Substitutions in a nanobody designed against a Streptomyces STAS domain

A helical proline, its rigid ring set between an aspartate and a leucine, marked the site on the target, a STAS domain-containing protein from Streptomyces. The binder was a nanobody. All structures and binding outcomes described here came from computational prediction, and none was measured.

Target sequence: MSVPHRAGMRPGPAPETGALTVPVRGELDDAGGQELIAVVVAHLGSPEPPPAVRLDFRELEGVDPLGLAALLMIHRHTSAAGAVLRLDNRPRSLERLLRQTNVLDHLTAAEAGRTGPGG

Starting nanobody: ELQLVESGGGLVQAGGSLTVSCAASGRLSSFPVVAWSRQAPGKERELVAGITRGGITAYADTVKGRFTISRDNAKNTLYLQMNSLKPEDTAMYYCAAIRPPSPDSTGLYAYWGQGTQVTVSG

A model of the two together, with the target as the first chain:
Amino acid sequence: MSVPHRAGMRPGPAPETGALTVPVRGELDDAGGQELIAVVVAHLGSPEPPPAVRLDFRELEGVDPLGLAALLMIHRHTSAAGAVLRLDNRPRSLERLLRQTNVLDHLTAAEAGRTGPGG
Amino acid sequence: ELQLVESGGGLVQAGGSLTVSCAASGRLSSFPVVAWSRQAPGKERELVAGITRGGITAYADTVKGRFTISRDNAKNTLYLQMNSLKPEDTAMYYCAAIRPPSPDSTGLYAYWGQGTQVTVSG
């Protein structure tokens, strides 16, 4: 899948060597969310913690408010560890939930340099 | 800072009902998600019910159909109505208000209460 190309470099963190990619499949609900948190936290607490955590939603089938809570908790853990969180391949259902709750820009700020505080 | 105080826990017979409440010192409606979690002895804390600022609810499979989350924004209070209680519902119940950290407020993404004990006897 190609990503739209834009001219020029944009500020923001880039993927680093050792980045963690976690495929998120099926339902991001109470059980799926808890499992995802556990995986991310374990890697952030490892001897060589990843500088970035990439959640790949290509195979996501559903998401609910408990899954949203899990994403917010993951964002806290990555922020506390100094790791960049990326939410890749978001399906329409996830995109809509994040927009309706007004957290999309916050959760994706590190990906695109869309934050208010620039350099 | 937001303070959350849970109440309404107690001892109840299996098959019974109980409502727990969470009073907030500030606006719960400003949080993308408010939720109930629980921690049973020897187990990890788990989310069991959540409600978005827009009113969308979700439940863990283990409580679906038996528990109902609701929120009174005027009173800044979150509720959990628990019906058809089972011994495995025995836990300390915590409310949480969850948001991403803002640029002005580093480090705090969730507020947790002290919990209220629910004990279900067979």

Numbering runs sequentially along each chain, without an antibody scheme. Of the nanobody's binding loops, CDR2 lay over that proline, target Pro65, while CDR1 met target Leu68 and Val103, and CDR3 reached target Leu72, Arg76 and His106. Each mutant was made from, and compared with, the baseline, meaning the best nanobody so far.

The first mutant carried p.Ile98Leu in CDR3, where the isoleucine rested against target Leu72. It was a poorer predicted binder and could not be placed reliably on the target. Since these side chains differ only in branching, shape probably mattered as well as hydrophobicity.

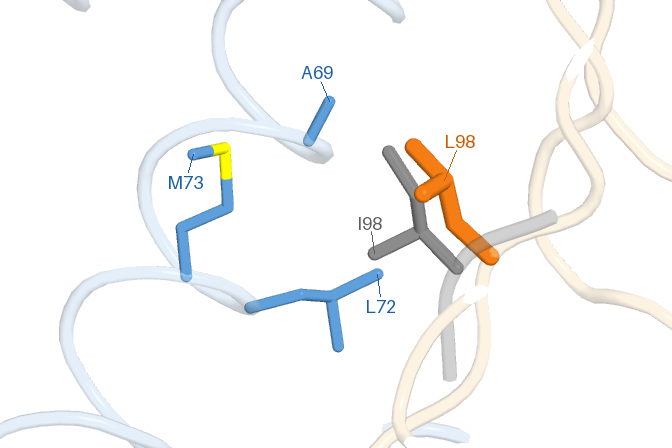
The p.Ile98Leu substitution, with the old side chain gray, the new one orange, and target Ala69, Leu72 and Met73 blue. The close-ups each come from a single predicted structure, whose polar contacts are dashed; only those that persist from model to model count as bonds in the text.

Next, p.Pro101Glu and p.Gly107Glu were combined in CDR3. The proline's backbone hydrogen-bonded to target His106, whereas the glycine had no consistent partner. The pair was predicted to be severely damaging, and no dependable complex emerged. Altered loop geometry or added negative charge could have been responsible.

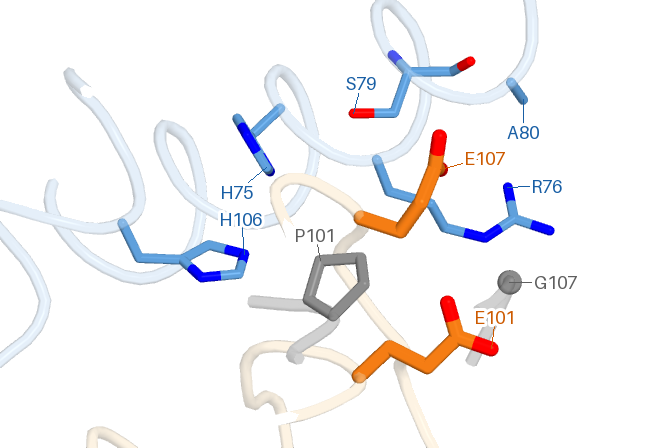
Substitutions p.Pro101Glu and p.Gly107Glu, overlaid on the earlier pose, with target His75, Arg76 and His106.

With p.Tyr109Phe, the CDR3 ring lying against target Arg76 shed its hydroxyl. This was predicted to be tolerated, with essentially no change, so the baseline stood. Phenylalanine kept the contact, suggesting that the ring sufficed, although binder Arg53 lost its hydrogen bond to the backbone of target Thr101.

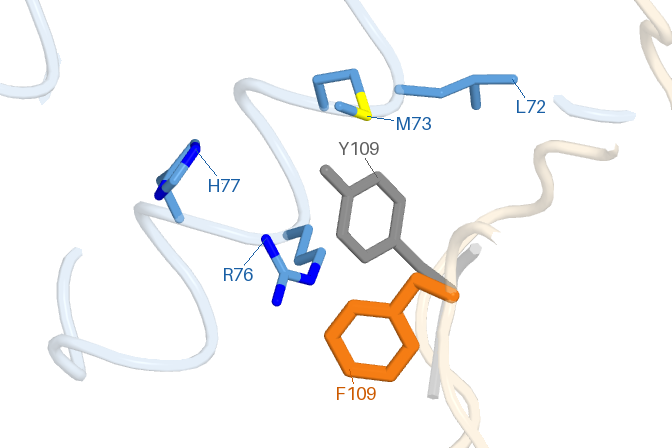
The p.Tyr109Phe substitution beside target Leu72, Met73, Arg76 and His77.

In CDR2, p.Ala58Gly removed a methyl group that sat against target Asp64, Pro65 and Leu66. The mutant was a far better predicted binder and became the baseline. Glycine only grazed those residues, and binder Asp61 no longer lay close to the similarly charged target Asp30. The methyl may have propped the surfaces apart, so that removing it let them settle.

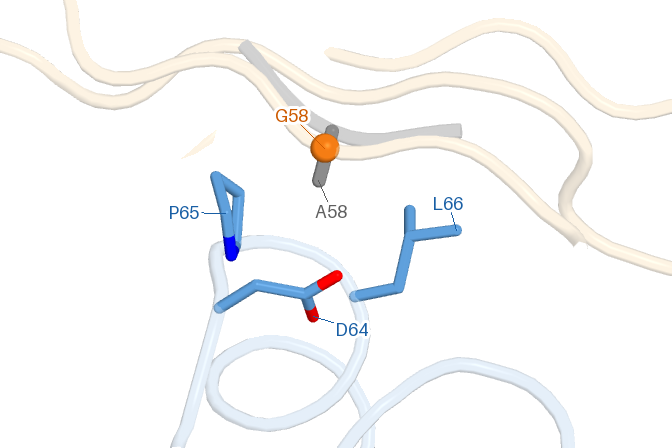
The p.Ala58Gly substitution facing target Asp64, Pro65 and Leu66.

Another mutant joined p.Gly50Ala with p.Gly58Glu. Both CDR2 glycines skimmed target Pro65 and Leu66, and the latter also skimmed target Asp64. Predicted binding was far poorer, with no reliable arrangement of the chains. Crowding was plausible at either position, as was repulsion between the glutamate and target Asp64.

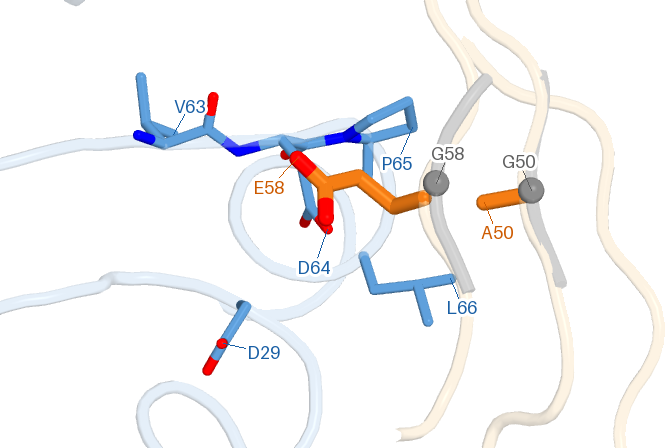
Substitutions p.Gly50Ala and p.Gly58Glu, overlaid on the earlier pose, with target Asp64, Pro65 and Leu66.

Back in CDR3, p.Pro101His accompanied p.Tyr109Phe. In the current baseline, the proline touched target His75, while the tyrosine lay against target Leu72, His75 and Arg76 and hydrogen-bonded to target His75 and Ser79. The combination was predicted to be advantageous, and both substitutions were carried forward. Histidine now met target Arg76 and Ser79, and phenylalanine nestled against target Leu72, Met73 and Arg76, whose nonpolar portions suit an aromatic ring. The earlier neutrality of p.Tyr109Phe hinted at a role for histidine, but the baseline had since changed, so neither could take sole credit.

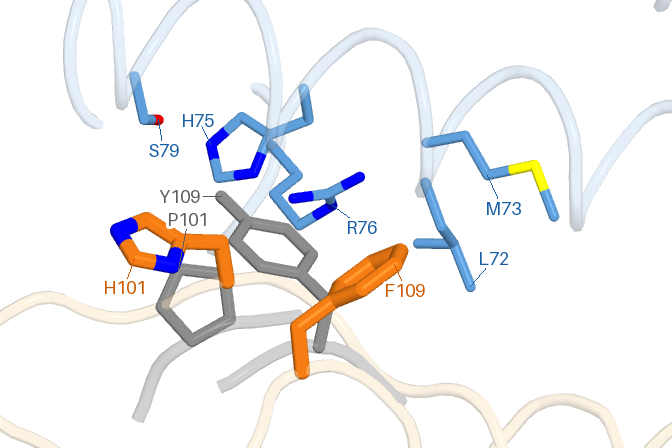
Substitutions p.Pro101His and p.Tyr109Phe alongside target Leu72, Met73, His75, Arg76 and Ser79.

On its own, p.Gly107Glu altered a CDR3 residue with no persistent target contact. The result was a poorer predicted binder. Glutamate found no partner either, but the nanobody shifted: among other changes, binder Pro100 left target Leu72 and His106, and binder Leu108 moved onto target Leu72. Glycine may have permitted a loop shape that glutamate disfavored.

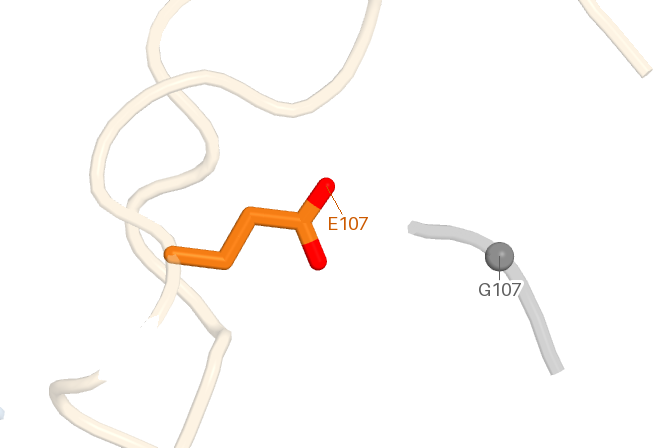
The p.Gly107Glu substitution, with the old binder overlaid on the new pose and no target residue near enough to draw.

The substitution p.Gly58Ser put a small polar side chain where glycine had brushed target Asp64, Pro65 and Leu66. It was predicted to be highly damaging. Yet serine touched target Asp64 and Pro65 and hydrogen-bonded to the backbone of target Leu66, and further contacts appeared elsewhere. These gains did not explain the outcome, though the comparison with alanine suggested that even a small side chain hindered close approach.

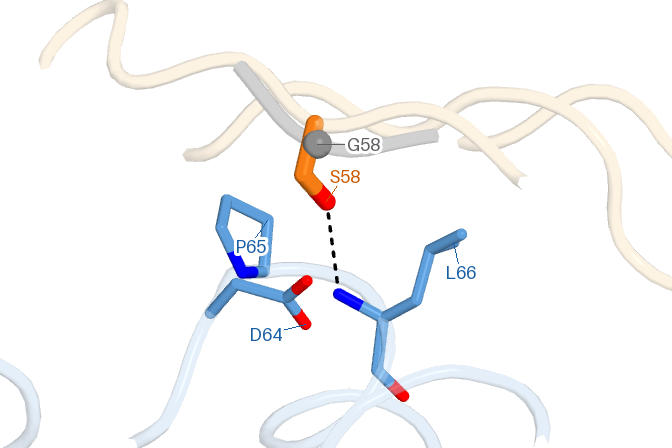
The p.Gly58Ser substitution next to target Asp64, Pro65 and Leu66.

Then p.His101Pro was paired with p.Phe109Ile. The histidine had contacted target Arg76 and Ser79, and the phenylalanine target Leu72, Met73 and Arg76. This mutant was a much poorer predicted binder. Proline settled against target His106 and isoleucine held no stable contact, so the loop had apparently loosened its hold around target Arg76.

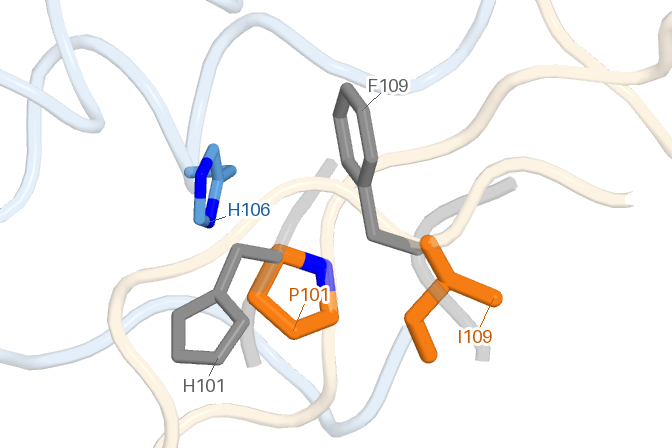
Substitutions p.His101Pro and p.Phe109Ile with target His106, the old binder overlaid on the new pose.

In p.Gly50Leu, a branched hydrophobic residue replaced the CDR2 glycine that lightly touched target Pro65 and Leu66. The substitution was predicted to be very damaging and left the complex uncertain. Although leucine matched its nonpolar neighbors chemically, there was probably no room for it.

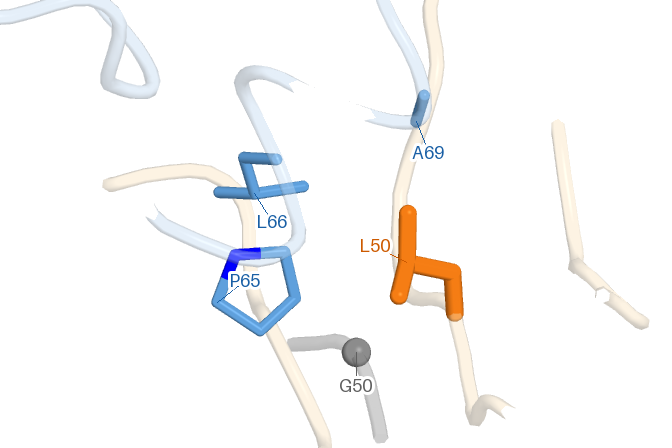
The p.Gly50Leu substitution near target Pro65, Leu66 and Ala69.

At the same glycine, just within reach of target Pro65 and Leu66, p.Gly50Phe introduced a flat ring. A far poorer predicted binder resulted, again without a trustworthy placement. Lack of space would account for both the aliphatic and the aromatic case.

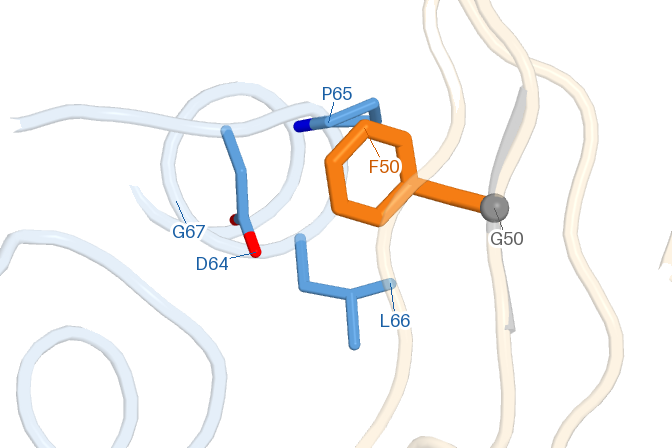
The p.Gly50Phe substitution, overlaid on the earlier pose, with target Asp64, Pro65, Leu66 and Gly67.

The next substitution, p.Phe109Asp, exchanged the ring against target Leu72, Met73 and Arg76 for a short acidic group. It was predicted to be strongly damaging. Aspartate formed no salt bridge with the arginine, nor any other lasting contact. Binder Leu108 reached target Arg76 instead, while binder Pro100 lost target Leu72. This patch seemed to reward nonpolar coverage over complementary charge.

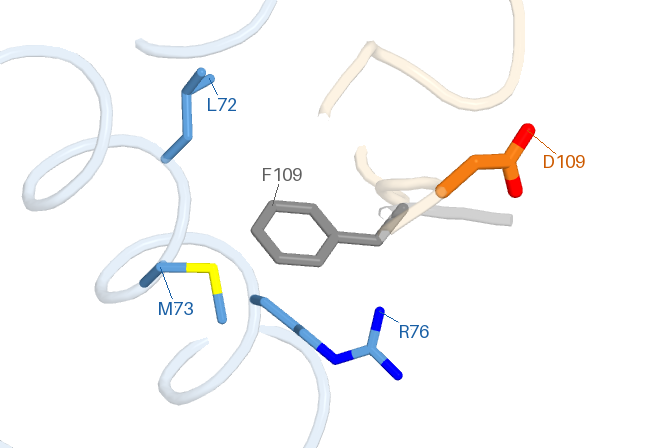
The p.Phe109Asp substitution with target Leu72, Met73 and Arg76.

Made alone, p.Phe109Ile offered target Leu72, Met73 and Arg76 an aliphatic side chain in place of the ring they had touched. Predicted binding was much poorer, and the model found no convincing pose. Hydrophobicity was apparently insufficient without the ring's reach and flat face. This substitution could also have accounted for the earlier result with p.His101Pro.

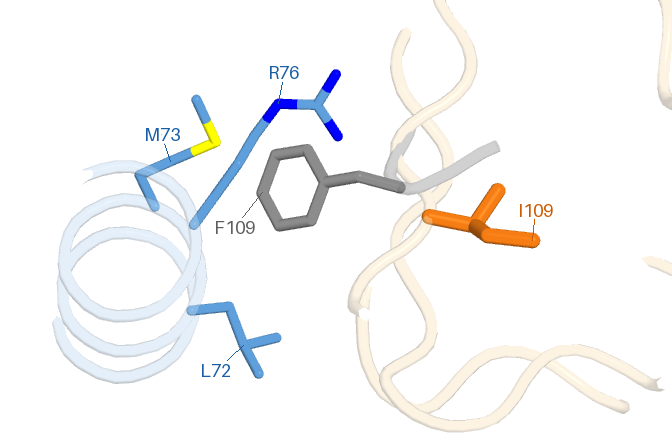
The p.Phe109Ile substitution beside target Leu72, Met73 and Arg76.

A further mutant combined p.Gly50Asn, at the glycine grazing target Pro65 and Leu66, with p.Ile98Tyr, at the isoleucine touching target Leu72. Together they were predicted to be severely damaging, and no contacts could be assigned with confidence. Both positions had been sensitive to single substitutions, so added bulk at either might have been responsible.

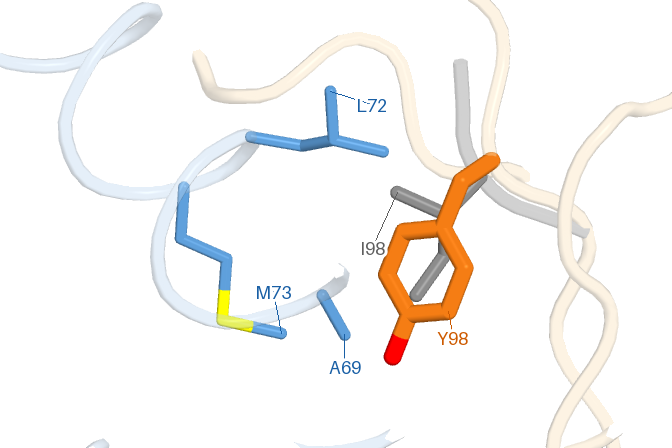
The p.Ile98Tyr substitution, overlaid on the earlier pose, with target Ala69, Leu72 and Met73.

In CDR1, p.Pro32Gly replaced a proline resting on target Val103, while p.Phe109Tyr returned a hydroxyl to the CDR3 ring contacting target Leu72, Met73 and Arg76. The mutant was a far poorer predicted binder, with its position unresolved. Because tyrosine and phenylalanine had once performed alike, suspicion fell on losing the proline's packing and rigidity, though that change was never isolated.

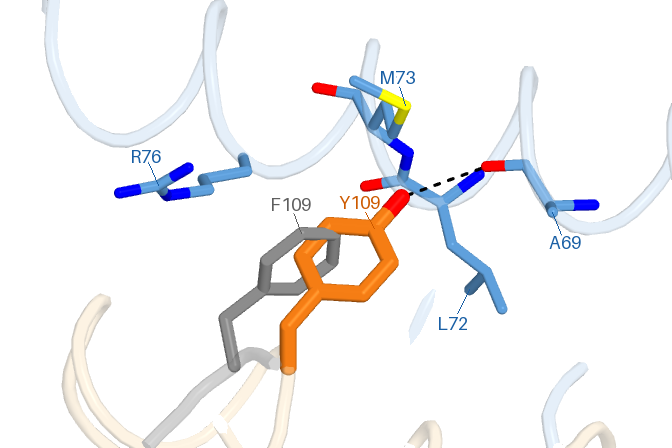
The p.Phe109Tyr substitution near target Ala69, Leu72, Met73 and Arg76.

The substitution p.Gly58Lys was also tried with p.Phe109Tyr. The glycine had skimmed target Asp64, Pro65 and Leu66, and the ring had lain against target Leu72, Met73 and Arg76. This pairing was predicted to be highly damaging and gave no reliable complex. Lysine could in principle have paired with target Asp64, but its size probably counted for more, consistent with the other replacements there.

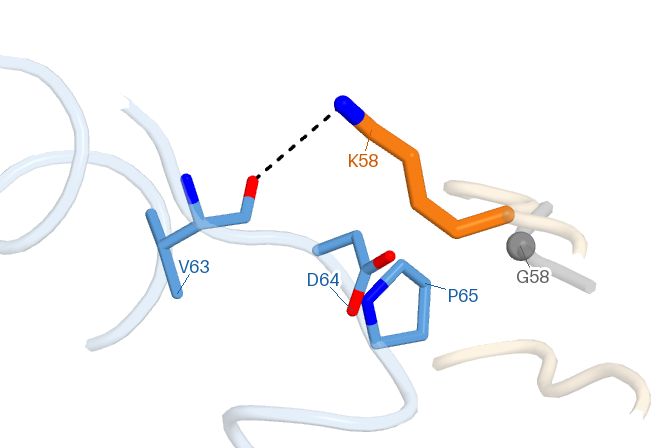
The p.Gly58Lys substitution by target Val63, Asp64 and Pro65.

Another mutant carried p.Pro32Tyr, at the CDR1 contact with target Val103, and p.Ile51Pro, at a CDR2 residue in marginal contact with target Pro65. It was a much poorer predicted binder and lacked a well-defined pose. Tyrosine may have been too large, or proline, which has no backbone amide hydrogen, may have distorted the strand entering CDR2.

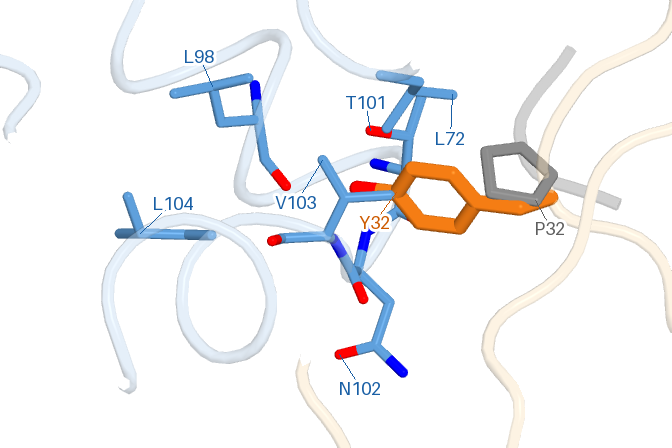
The p.Pro32Tyr substitution, overlaid on the earlier pose, with target Thr101, Asn102 and Val103.

The best design overall carried p.Ala58Gly, p.Pro101His and p.Tyr109Phe. It was a far better predicted binder than the starting nanobody, and its interface was modelled with moderate confidence.

Final nanobody: ELQLVESGGGLVQAGGSLTVSCAASGRLSSFPVVAWSRQAPGKERELVAGITRGGITGYADTVKGRFTISRDNAKNTLYLQMNSLKPEDTAMYYCAAIRPHSPDSTGLFAYWGQGTQVTVSG

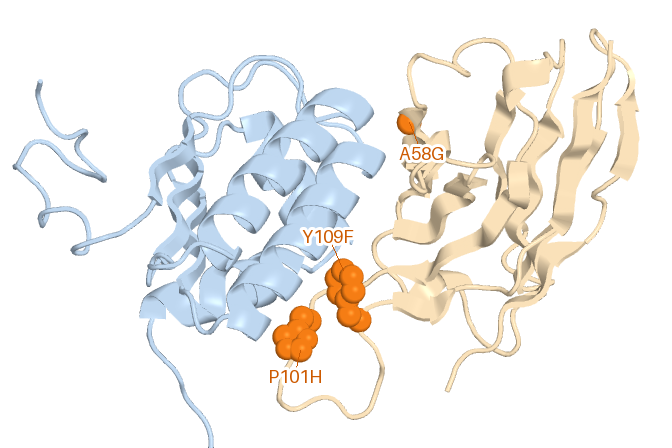
The whole final complex, with the target pale blue, the binder pale orange and side chains differing from the start as orange spheres.

Opposite target Pro65 and Leu66, the predictions favored open space: glycine at binder positions 50 and 58, with binder Leu47, Thr52 and Ile56 supplying the surrounding contacts. Along the target helix bearing Leu72, Met73 and Arg76, they favored well-fitted packing from the binder, with isoleucine at 98 and an aromatic ring at 109, best as phenylalanine accompanied by histidine at 101. They also favored keeping binder Gly107 and, less certainly, binder Pro32 against target Val103. The changes to avoid, by these predictions, were side chains at binder positions 50 or 58, even one offering a hydrogen bond, along with loss of the ring at 109 and acidic residues at the CDR3 positions tested.